# Reading a Two-Helix Binder Against RecX, One Step at a Time

The target is the regulatory protein RecX from Clostridium, possibly one domain of it: MEDLKKIITKVEIQKRNKDRVNVYINHEFAFACSAELVYIHNIEKGKSVDFNCLNEIIIEDNYIKCKSSALKIIEKVYKTQSQISSKLLEKGYDEKTVIRTIEFLKKYGFINDEKFVQMYIKDKLKSNGRNKIKYDLIKKGIDEKKISEGFVCIESGVEKETAIKLAEKNTTY

The binder starts as this 64-residue chain: MRDRQELVARYLKESGRFRAQLRELLRSWLRNEFGSASREELRRRMKELREAFEAAFKELQRRL

Backbone model:
């Protein structure tokens, strides 16, 4: 019969990473996690824990690590949602954690593939044809619907700017 | 795209400050076997730090 009495017997700050702790249950090492989770989950010596609590901590710690990895990936260069997802999966994060991380990046405005596509098209139309631009965006993992919407948006904006410039010209005294 | 890079960089910087503040509180949490009231006070301070971090970041988003 599995013993269901799991008591935290020691919590110690990691030697090499002061932002993480090692947690001991029944005098044996059980897991490591972010120091932030110590406060959120009341991780302290003498606390009784169950499997559901332990699983929640592990899932949250994986999410914290995944967010940090994602931010480092995009810190200096834009990556599309698809490119980030692929890199995070390659690093070993599970699909649920990756999806959750992408949602975080979008919520905080750290990525926006629709805006990226608009800016890319506007810039590249100066020197490239539509087919090359479309092909390059597909290679970056952007679906054709977003690409088509991006071209419509940029072409309508160009028409408005042209009309404004013509109206300004016609009001010369 | 430049505004987004600055937003990411500031998030990482503020997140680092938040973690440094947590490190200062963590030793107190682990070394001292506080009574219930003292543990609740540390948890309240932790919550206040997290809320201050998120508020500072929201203000940064608004300006950028």
């Amino acid at each position: 019969m599995e013993d269901l009495k799991k008591i935290i017997t020691k919590v110690e700050i990691q030697k090499r990473n002061k932002d993480r702790v090692n947690v001991y249950i029944n005098h044996e090492f059980a897991f490591a996690c972010s120091a932030e989770l110590v406060y959120i989950h009341n991780i302290e010596k003498g606390k009784s824990v169950d499997f559901n609590c332990l699983n929640e901590i592990i899932i949250e710690d994986n999410y914290i690590k995944c967010k940090s990895s994602a931010l480092k990936i995009i810190e200096k260069v834009y990556k599309t949602q698809s490119q980030i997802s692929s890199k995070l999966l390659e690093k070993g994060y599970d699909e649920k954690t990756v999806i959750r991380t992408i949602e975080f990046l979008k919520k905080y405005g750290f990525i926006n593939d629709e805006k990226f596509v608009q800016m890319y098209i506007k810039d590249k139309l100066k020197s490239n044809g539509r087919n090359k631009i479309k092909y390059d965006l597909i290679k970056k993992g952007i679906d054709e619907k977003k690409i088509s919407e991006g071209f419509v948006c940029i072409e309508s904006g160009v028409e408005k700017e042209t009309a404004i410039k013509l109206a300004e010209k016609n009001t010369t005294y | 795209m430049r505004d987004r890079q600055e937003l990411v960089a500031r998030y990482l910087k503020e997140s680092g400050r938040f973690r440094a503040q947590l490190r200062e509180l963590l030793r107190s949490w682990l070394r001292n076997e506080f009574g219930s009231a003292s543990r609740e006070e540390l948890r309240r301070r932790m919550k206040e730090l997290r809320e201050a971090f998120e508020a500072a970041f929201k203000e940064l988003q608004r300006r950028l």

Every structure and every binding outcome below is computed, not measured, and may be wrong.

## Both helices, from position 12 to position 57

What happens when L12R, L22Q and L26M on helix 1 are combined with F57A on helix 2?

Result: the four-change variant is predicted to stabilize the complex, and it becomes the incumbent. L12 rests on the target's L71 and E75; R12 still covers L71 and adds a salt bridge with E75, though it also sits near the like-charged K72. Q22 bonds to the target's Y39 through its side chain, where L22 used its backbone. M26 keeps only V38 of its three neighbors, and A57 nearly loses Y108. The new charge pairing at E75 may help, but the changes came together.

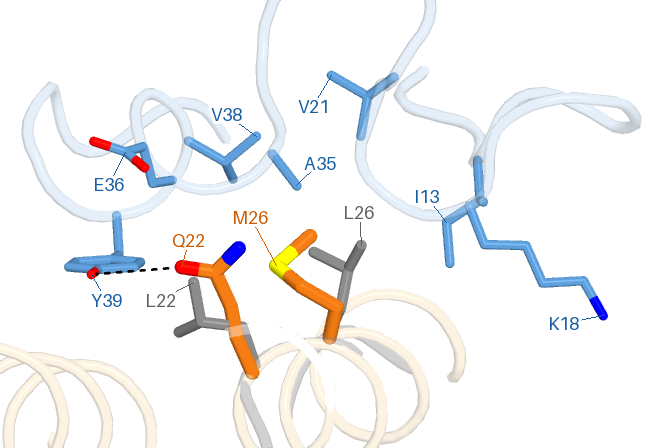
L26M and L22Q, with old side chains gray, new ones orange and target residues, including E36, V38 and Y39, blue. The close-ups each come from a single predicted structure, whose polar contacts are dashed; only those that persist from model to model count as bonds in the text.

Helix 2 now takes two changes, M46L + R50L. Does a leucine pair suit this stretch?

Result: computed binding goes up again, and this version is the new incumbent. L46 stays against the target's Y39, as M46 did. L50 gives up R50's salt bridge with E36 and its hydrogen bond to Y39, but keeps touching I40. Elsewhere, the binder's M26 and W29 gain contact with Y39. Perhaps an oily side chain simply matches oily I40 better than a charged one does.

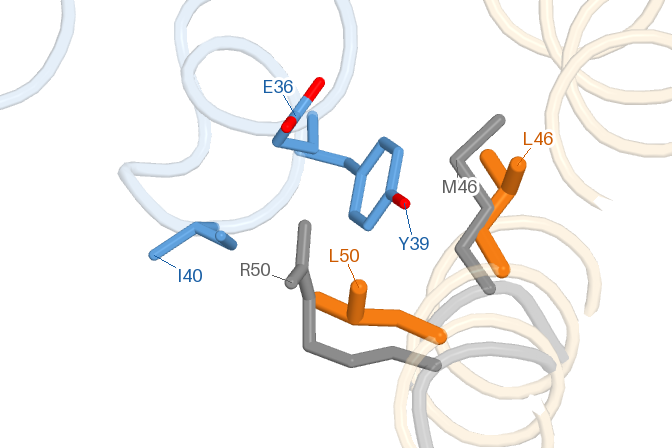
R50L and M46L, drawn with the target's E36, Y39 and I40.

## The outer turns, the loop and the chain end

Can more bulk help? This step makes L7F and A9L on helix 1, L50E on helix 2 and L64F at the chain's end.

Result: the variant ranks far worse, so the incumbent stays. The model gives no trustworthy placement for it, so its new contacts cannot be read. In the incumbent, L7 covers the target's G109 and F110, L50 lies on I40, A9 only grazes E75, and L64 has no steady partner. L50E is a plausible culprit, since it sets a negative charge against oily I40, but nothing here isolates it.

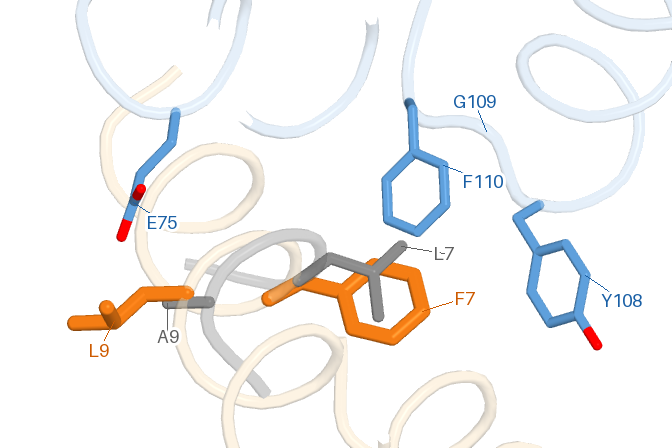
L7F and A9L, drawn near the target's E75, Y108, G109 and F110.

What if two positive side chains go, through R19W on helix 1 and K58M on helix 2?

Result: the pair is much less likely to bind, by the model, and is not carried forward. R19 lies against the target's D19 and forms a salt bridge with E36. K58 rests on Y108, with the like-charged K107 close by. The variant's own pose is too uncertain to interpret. One possible reason is that tryptophan removes the positive charge facing D19 and E36.

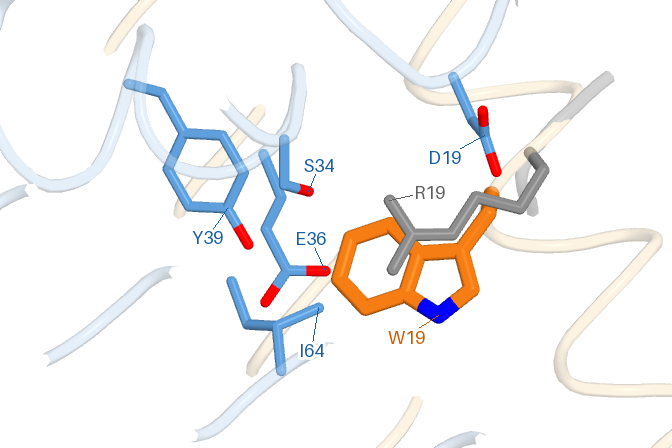
R19W, drawn near the target's D19, S34, E36, Y39 and I64.

Do positions away from the target matter? Here E33M in the loop joins L64A at the chain's end.

Result: predicted binding is far weaker, and the incumbent is kept. Neither E33 nor L64 has a steady target contact to lose, and the variant yields no reliable pose. The contacts therefore don't explain this drop.

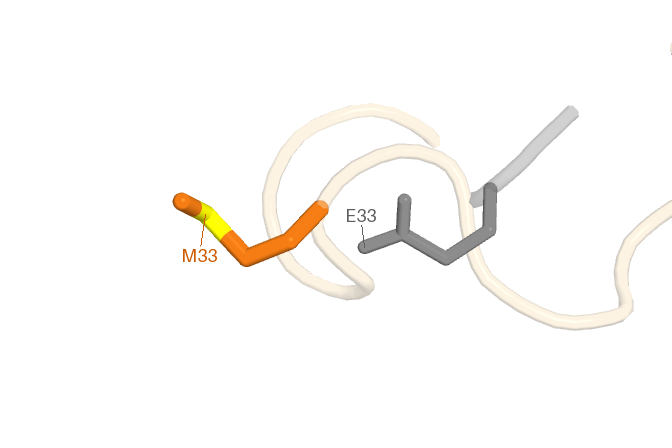
E33M laid onto the earlier design's pose, where no target residue is close enough to be drawn.

## Q5 and R39, with their neighbors

How does the interface take Q5E + R19K + R39E + Q61E, four changes that each remove positive charge, add negative charge or, for R19K, keep the charge as it is?

Result: this set is predicted to destabilize the complex severely; the incumbent holds. Q5's side chain hydrogen-bonds to the target backbone at I74, E75 and K76, and Q61's does so at K107. R19 and R39 form salt bridges with E36 and E44. No dependable pose shows what replaces them. R39E probably hurts, because it turns attraction to E44 into repulsion.

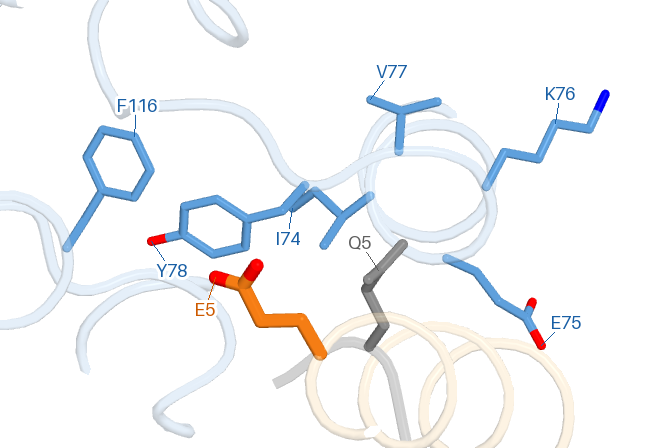
Q5E laid onto the earlier design's pose, near the target's I74, E75, K76, V77, Y78 and F116.

A smaller set follows: Q5E + R39D. Is it gentler?

Result: no, computed binding still falls a long way, and the incumbent is unchanged. The positions at stake are Q5, with its three backbone hydrogen bonds and its contact with the target's Y78, and R39, with its salt bridge to E44. Again the new arrangement is unresolved. Aspartate, like glutamate, would bring a negative charge to E44, which may be part of the trouble. The two changes remain entangled.

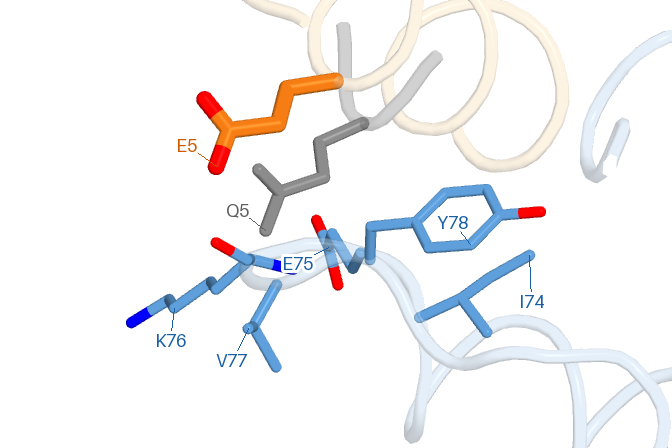
Q5E, drawn near the target's I74, E75, K76, V77 and Y78.

What if position 5 turns positive instead? The step is Q5K + L7I on helix 1, with L46I + K47E on helix 2.

Result: the variant ranks far below the incumbent, which stays in place. L7 touches the target's G109 and F110, while L46 and K47 both lie on Y39. The model cannot settle the variant's position, so the fate of these contacts is unknown. Q5K may matter, since lysine lacks the amide group with which glutamine reaches the backbone of I74, E75 and K76.

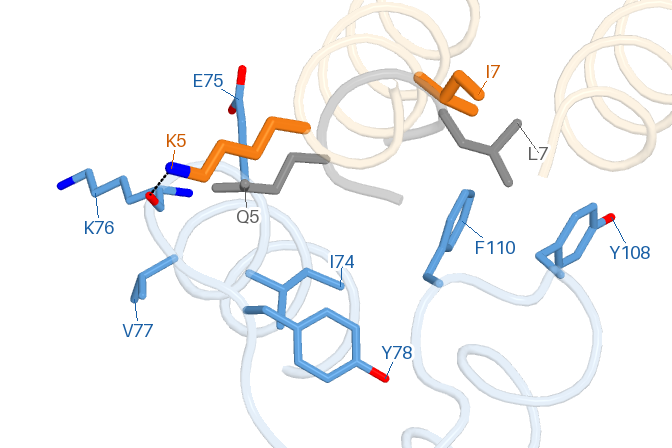
Q5K and L7I, drawn near the target's I74, E75, K76, Y78 and F110.

Now the step swaps M1H in the leading loop, R19Y on helix 1, and R39M and R43Y on helix 2. Can rings and an oily chain stand in?

Result: by the model, this variant is far less likely to bind, and the incumbent remains. M1 nestles against the target's Y78, F116 and M119. R43's side chain hydrogen-bonds to the backbone of Y39 and I40 and touches N42. No firm pose emerges for the replacements. A likely cost is R39M, as uncharged methionine cannot keep the salt bridge with E44.

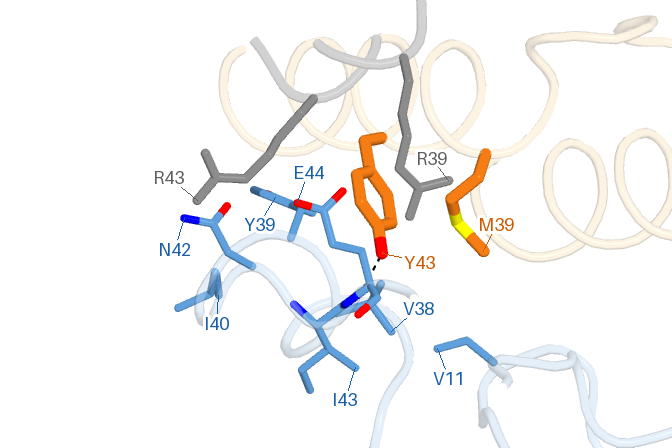
R43Y and R39M, drawn near the target's Y39, I40, N42 and E44.

## Around Y11

How much does the shape of helix 1 count? Try A9N + Y11P there, with R39E + L46F on helix 2.

Result: the complex is predicted to be strongly destabilized, and the incumbent carries on. Y11 sits among the target's L71, F104, Y108 and F110, the broadest oily contact on this helix. The variant's placement is not trustworthy. Proline disrupts helices, so Y11P may well disturb more than its own contacts, though three other changes came with it.

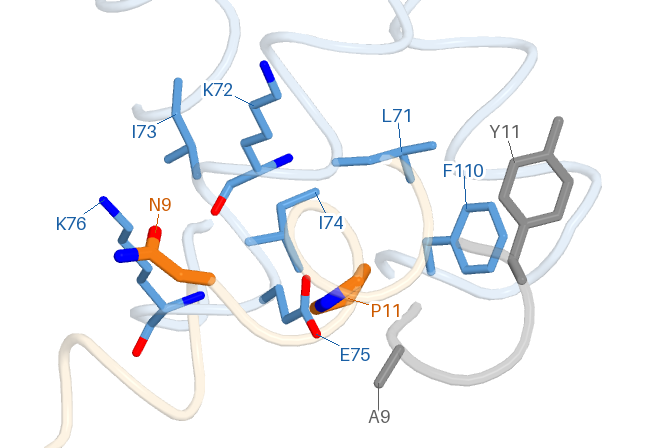
Y11P and A9N laid onto the earlier design's pose, near the target's L71, I74, E75 and F110.

Would a helix-friendly, oily residue do at the same place? This step is Y11L + R39E.

Result: predicted binding is again much weaker, so nothing is carried forward. The incumbent's Y11 contacts L71, F104, Y108 and F110 on the target, and R39 pairs with E44; the variant gives no clear picture of either site. Leucine is oily but smaller and without a ring, which may leave this aromatic pocket less well filled. R39E could equally be to blame.

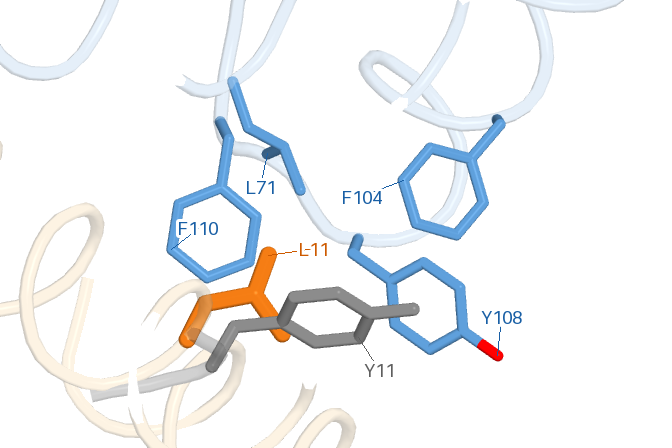
Y11L, drawn near the target's L71, F104, Y108 and F110.

What do M1K, L7Y, R12W and R19I do together?

Result: computed binding goes down sharply, and the incumbent keeps its place. M1 and L7 make oily contacts, with the target's Y78, F116 and M119 and with G109 and F110 respectively. R12 touches L71 and K72 and pairs with E75. The new pose is too doubtful to compare. R12W plausibly costs something, because tryptophan has no charge to offer E75.

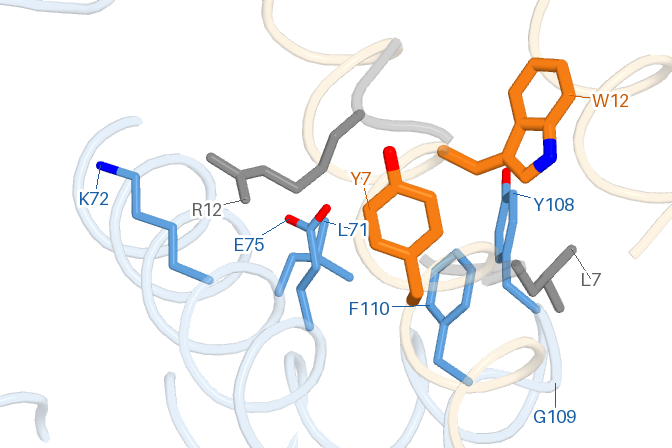
R12W and L7Y laid onto the earlier design's pose, near the target's L71, K72, E75, G109 and F110.

## The Y39 side and the middle of helix 1

Can a larger ring reach further? Q22Y comes with M1L, R39K and R43K.

Result: the variant ranks far worse and is dropped, yet this time its pose can be read. Y22 gains ground, touching the target's A35, E36 and Y39 and hydrogen-bonding to their backbone. K39 keeps the salt bridge with E44. But K43 loses R43's hydrogen bonds to the backbone of Y39 and I40, L1 loses M119, and the unchanged Q5 loses Y78 and its bond at I74. The losses away from position 22 may outweigh its gains.

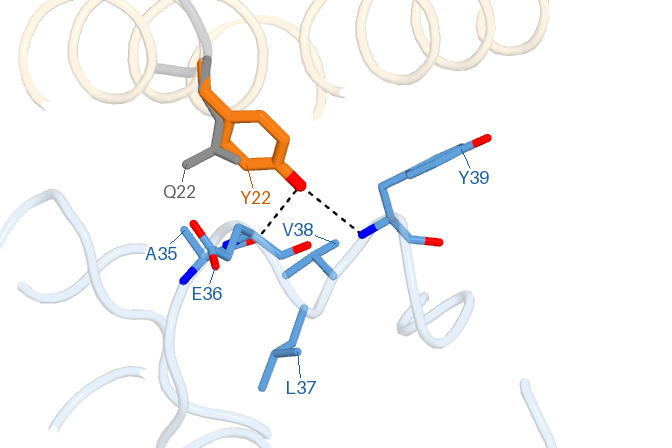
Q22Y, drawn near the target's A35, E36, L37, V38 and Y39.

Next come R19K on helix 1, N32A in the loop, and S38R and Q61E on helix 2. What do they do?

Result: this version ranks better and becomes the incumbent. K19 still touches the target's D19 but drops the salt bridge with E36. E61 loses the hydrogen bond to K107's backbone and only skims Y108 and G109. Positions 32 and 38 touch nothing steadily before or after, and L30 loses V11. On paper the interface shrinks, so the contacts don't explain the gain. R19K and Q61E also appeared in the failed set with Q5E and R39E, so they are evidently tolerable in some company.

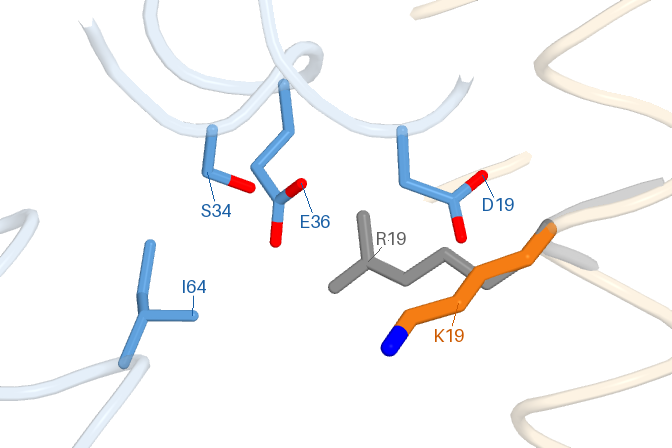
R19K, drawn near the target's D19, S34, E36 and I64.

What follows from M26E + L30M on helix 1 with R39K + R43Y on helix 2?

Result: the model makes binding much less likely, and the incumbent stands. M26 lies on the target's A35, V38 and Y39; L30 lies on I13; R43 bonds to the backbone of Y39 and I40. The variant's pose is unreliable. M26E is a reasonable suspect, as it would put a negative charge into a largely oily patch.

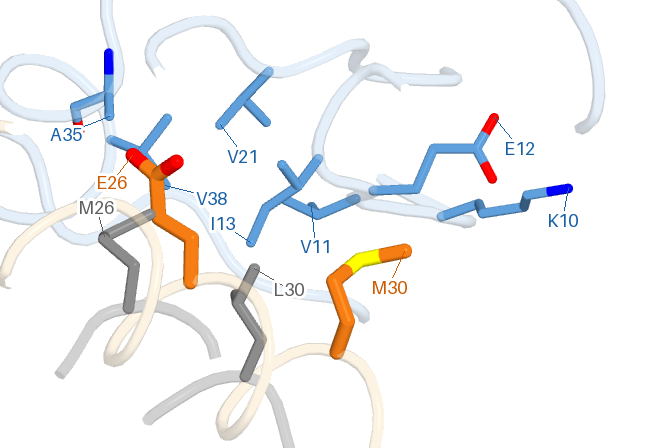
M26E and L30M laid onto the earlier design's pose, near the target's V11, I13, V21, A35 and V38.

Can helix 1 be made oilier along its length, with Y11L, R12V, R23Y and L30V?

Result: this is predicted to destabilize the complex greatly, and the incumbent is retained. R12 and R23 form salt bridges with the target's E75 and D19, Y11 fills the L71, F104, Y108 and F110 site, and L30 touches I13. No dependable pose shows the replacements. Losing both positive charges opposite acidic residues may contribute.

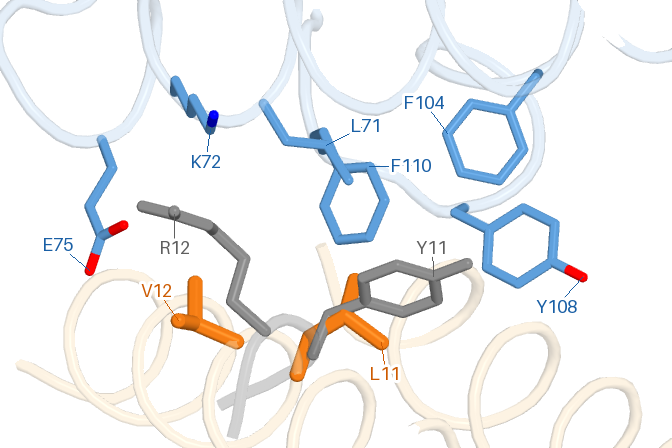
R12V and Y11L laid onto the earlier design's pose, near the target's L71, K72, E75, F104, Y108 and F110.

## The whole interface

The overall best is the variant that added R19K, N32A, S38R and Q61E to the earlier gains. It ranks far better than the starting design, with a confidently predicted interface: MRDRQELVARYRKESGRFKAQQRELMRSWLRAEFGSARREELRRRLKELLEAFEAAAKELERRL

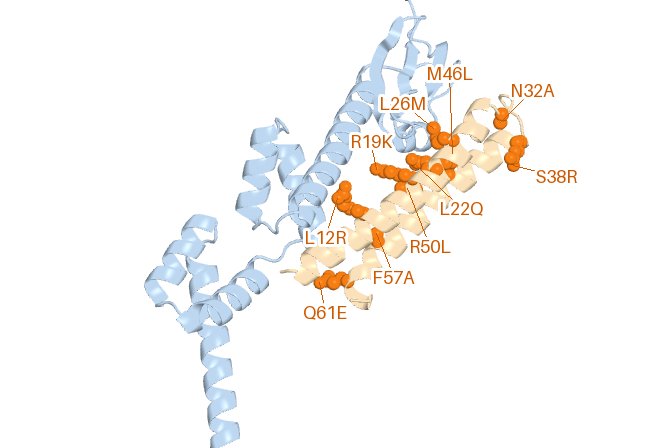
The whole final complex, target pale blue and binder pale orange, with side chains that differ from the start as orange spheres.

## What this target wants from a binder

The predictions favor an aromatic and oily surface at one end of helix 1. Y11 sits among the target's L71, F104, Y108 and F110, with L7 and V8 beside it and M1 near Y78 and F116. Every set that alters Y11, L7 or M1 fares far worse, though always alongside other changes.

Around that surface, they favor polar groups matched to their partners. Q5 suits the exposed backbone at I74 to K76, and both charged replacements appear only in poor variants. Positive charge suits position 12 opposite E75, position 23 opposite D19 and position 39 opposite E44. Lysine at 39 can keep its salt bridge, yet both sets containing it fail, so charge alone does not secure a good result. R43 reaches the backbone of Y39 and I40, and neither lysine nor tyrosine there appears in a successful set. Position 19 is more forgiving: lysine is accepted in the best design, even without the bond to E36.

Near Y39 and I40, the predictions favor leucine at 46 and 50, methionine at 26 and the original W29, with Q22 supplying a hydrogen bond.

What they advise against is negative charge at 5, 39, 26 or 50, proline within helix 1, and trading the charges at 12 or 23 for oily or aromatic bulk. Since every step combined changes, these are leanings, not proofs. And because changes at sites without target contact accompany both gains and losses, counting contacts alone is not enough to judge a design.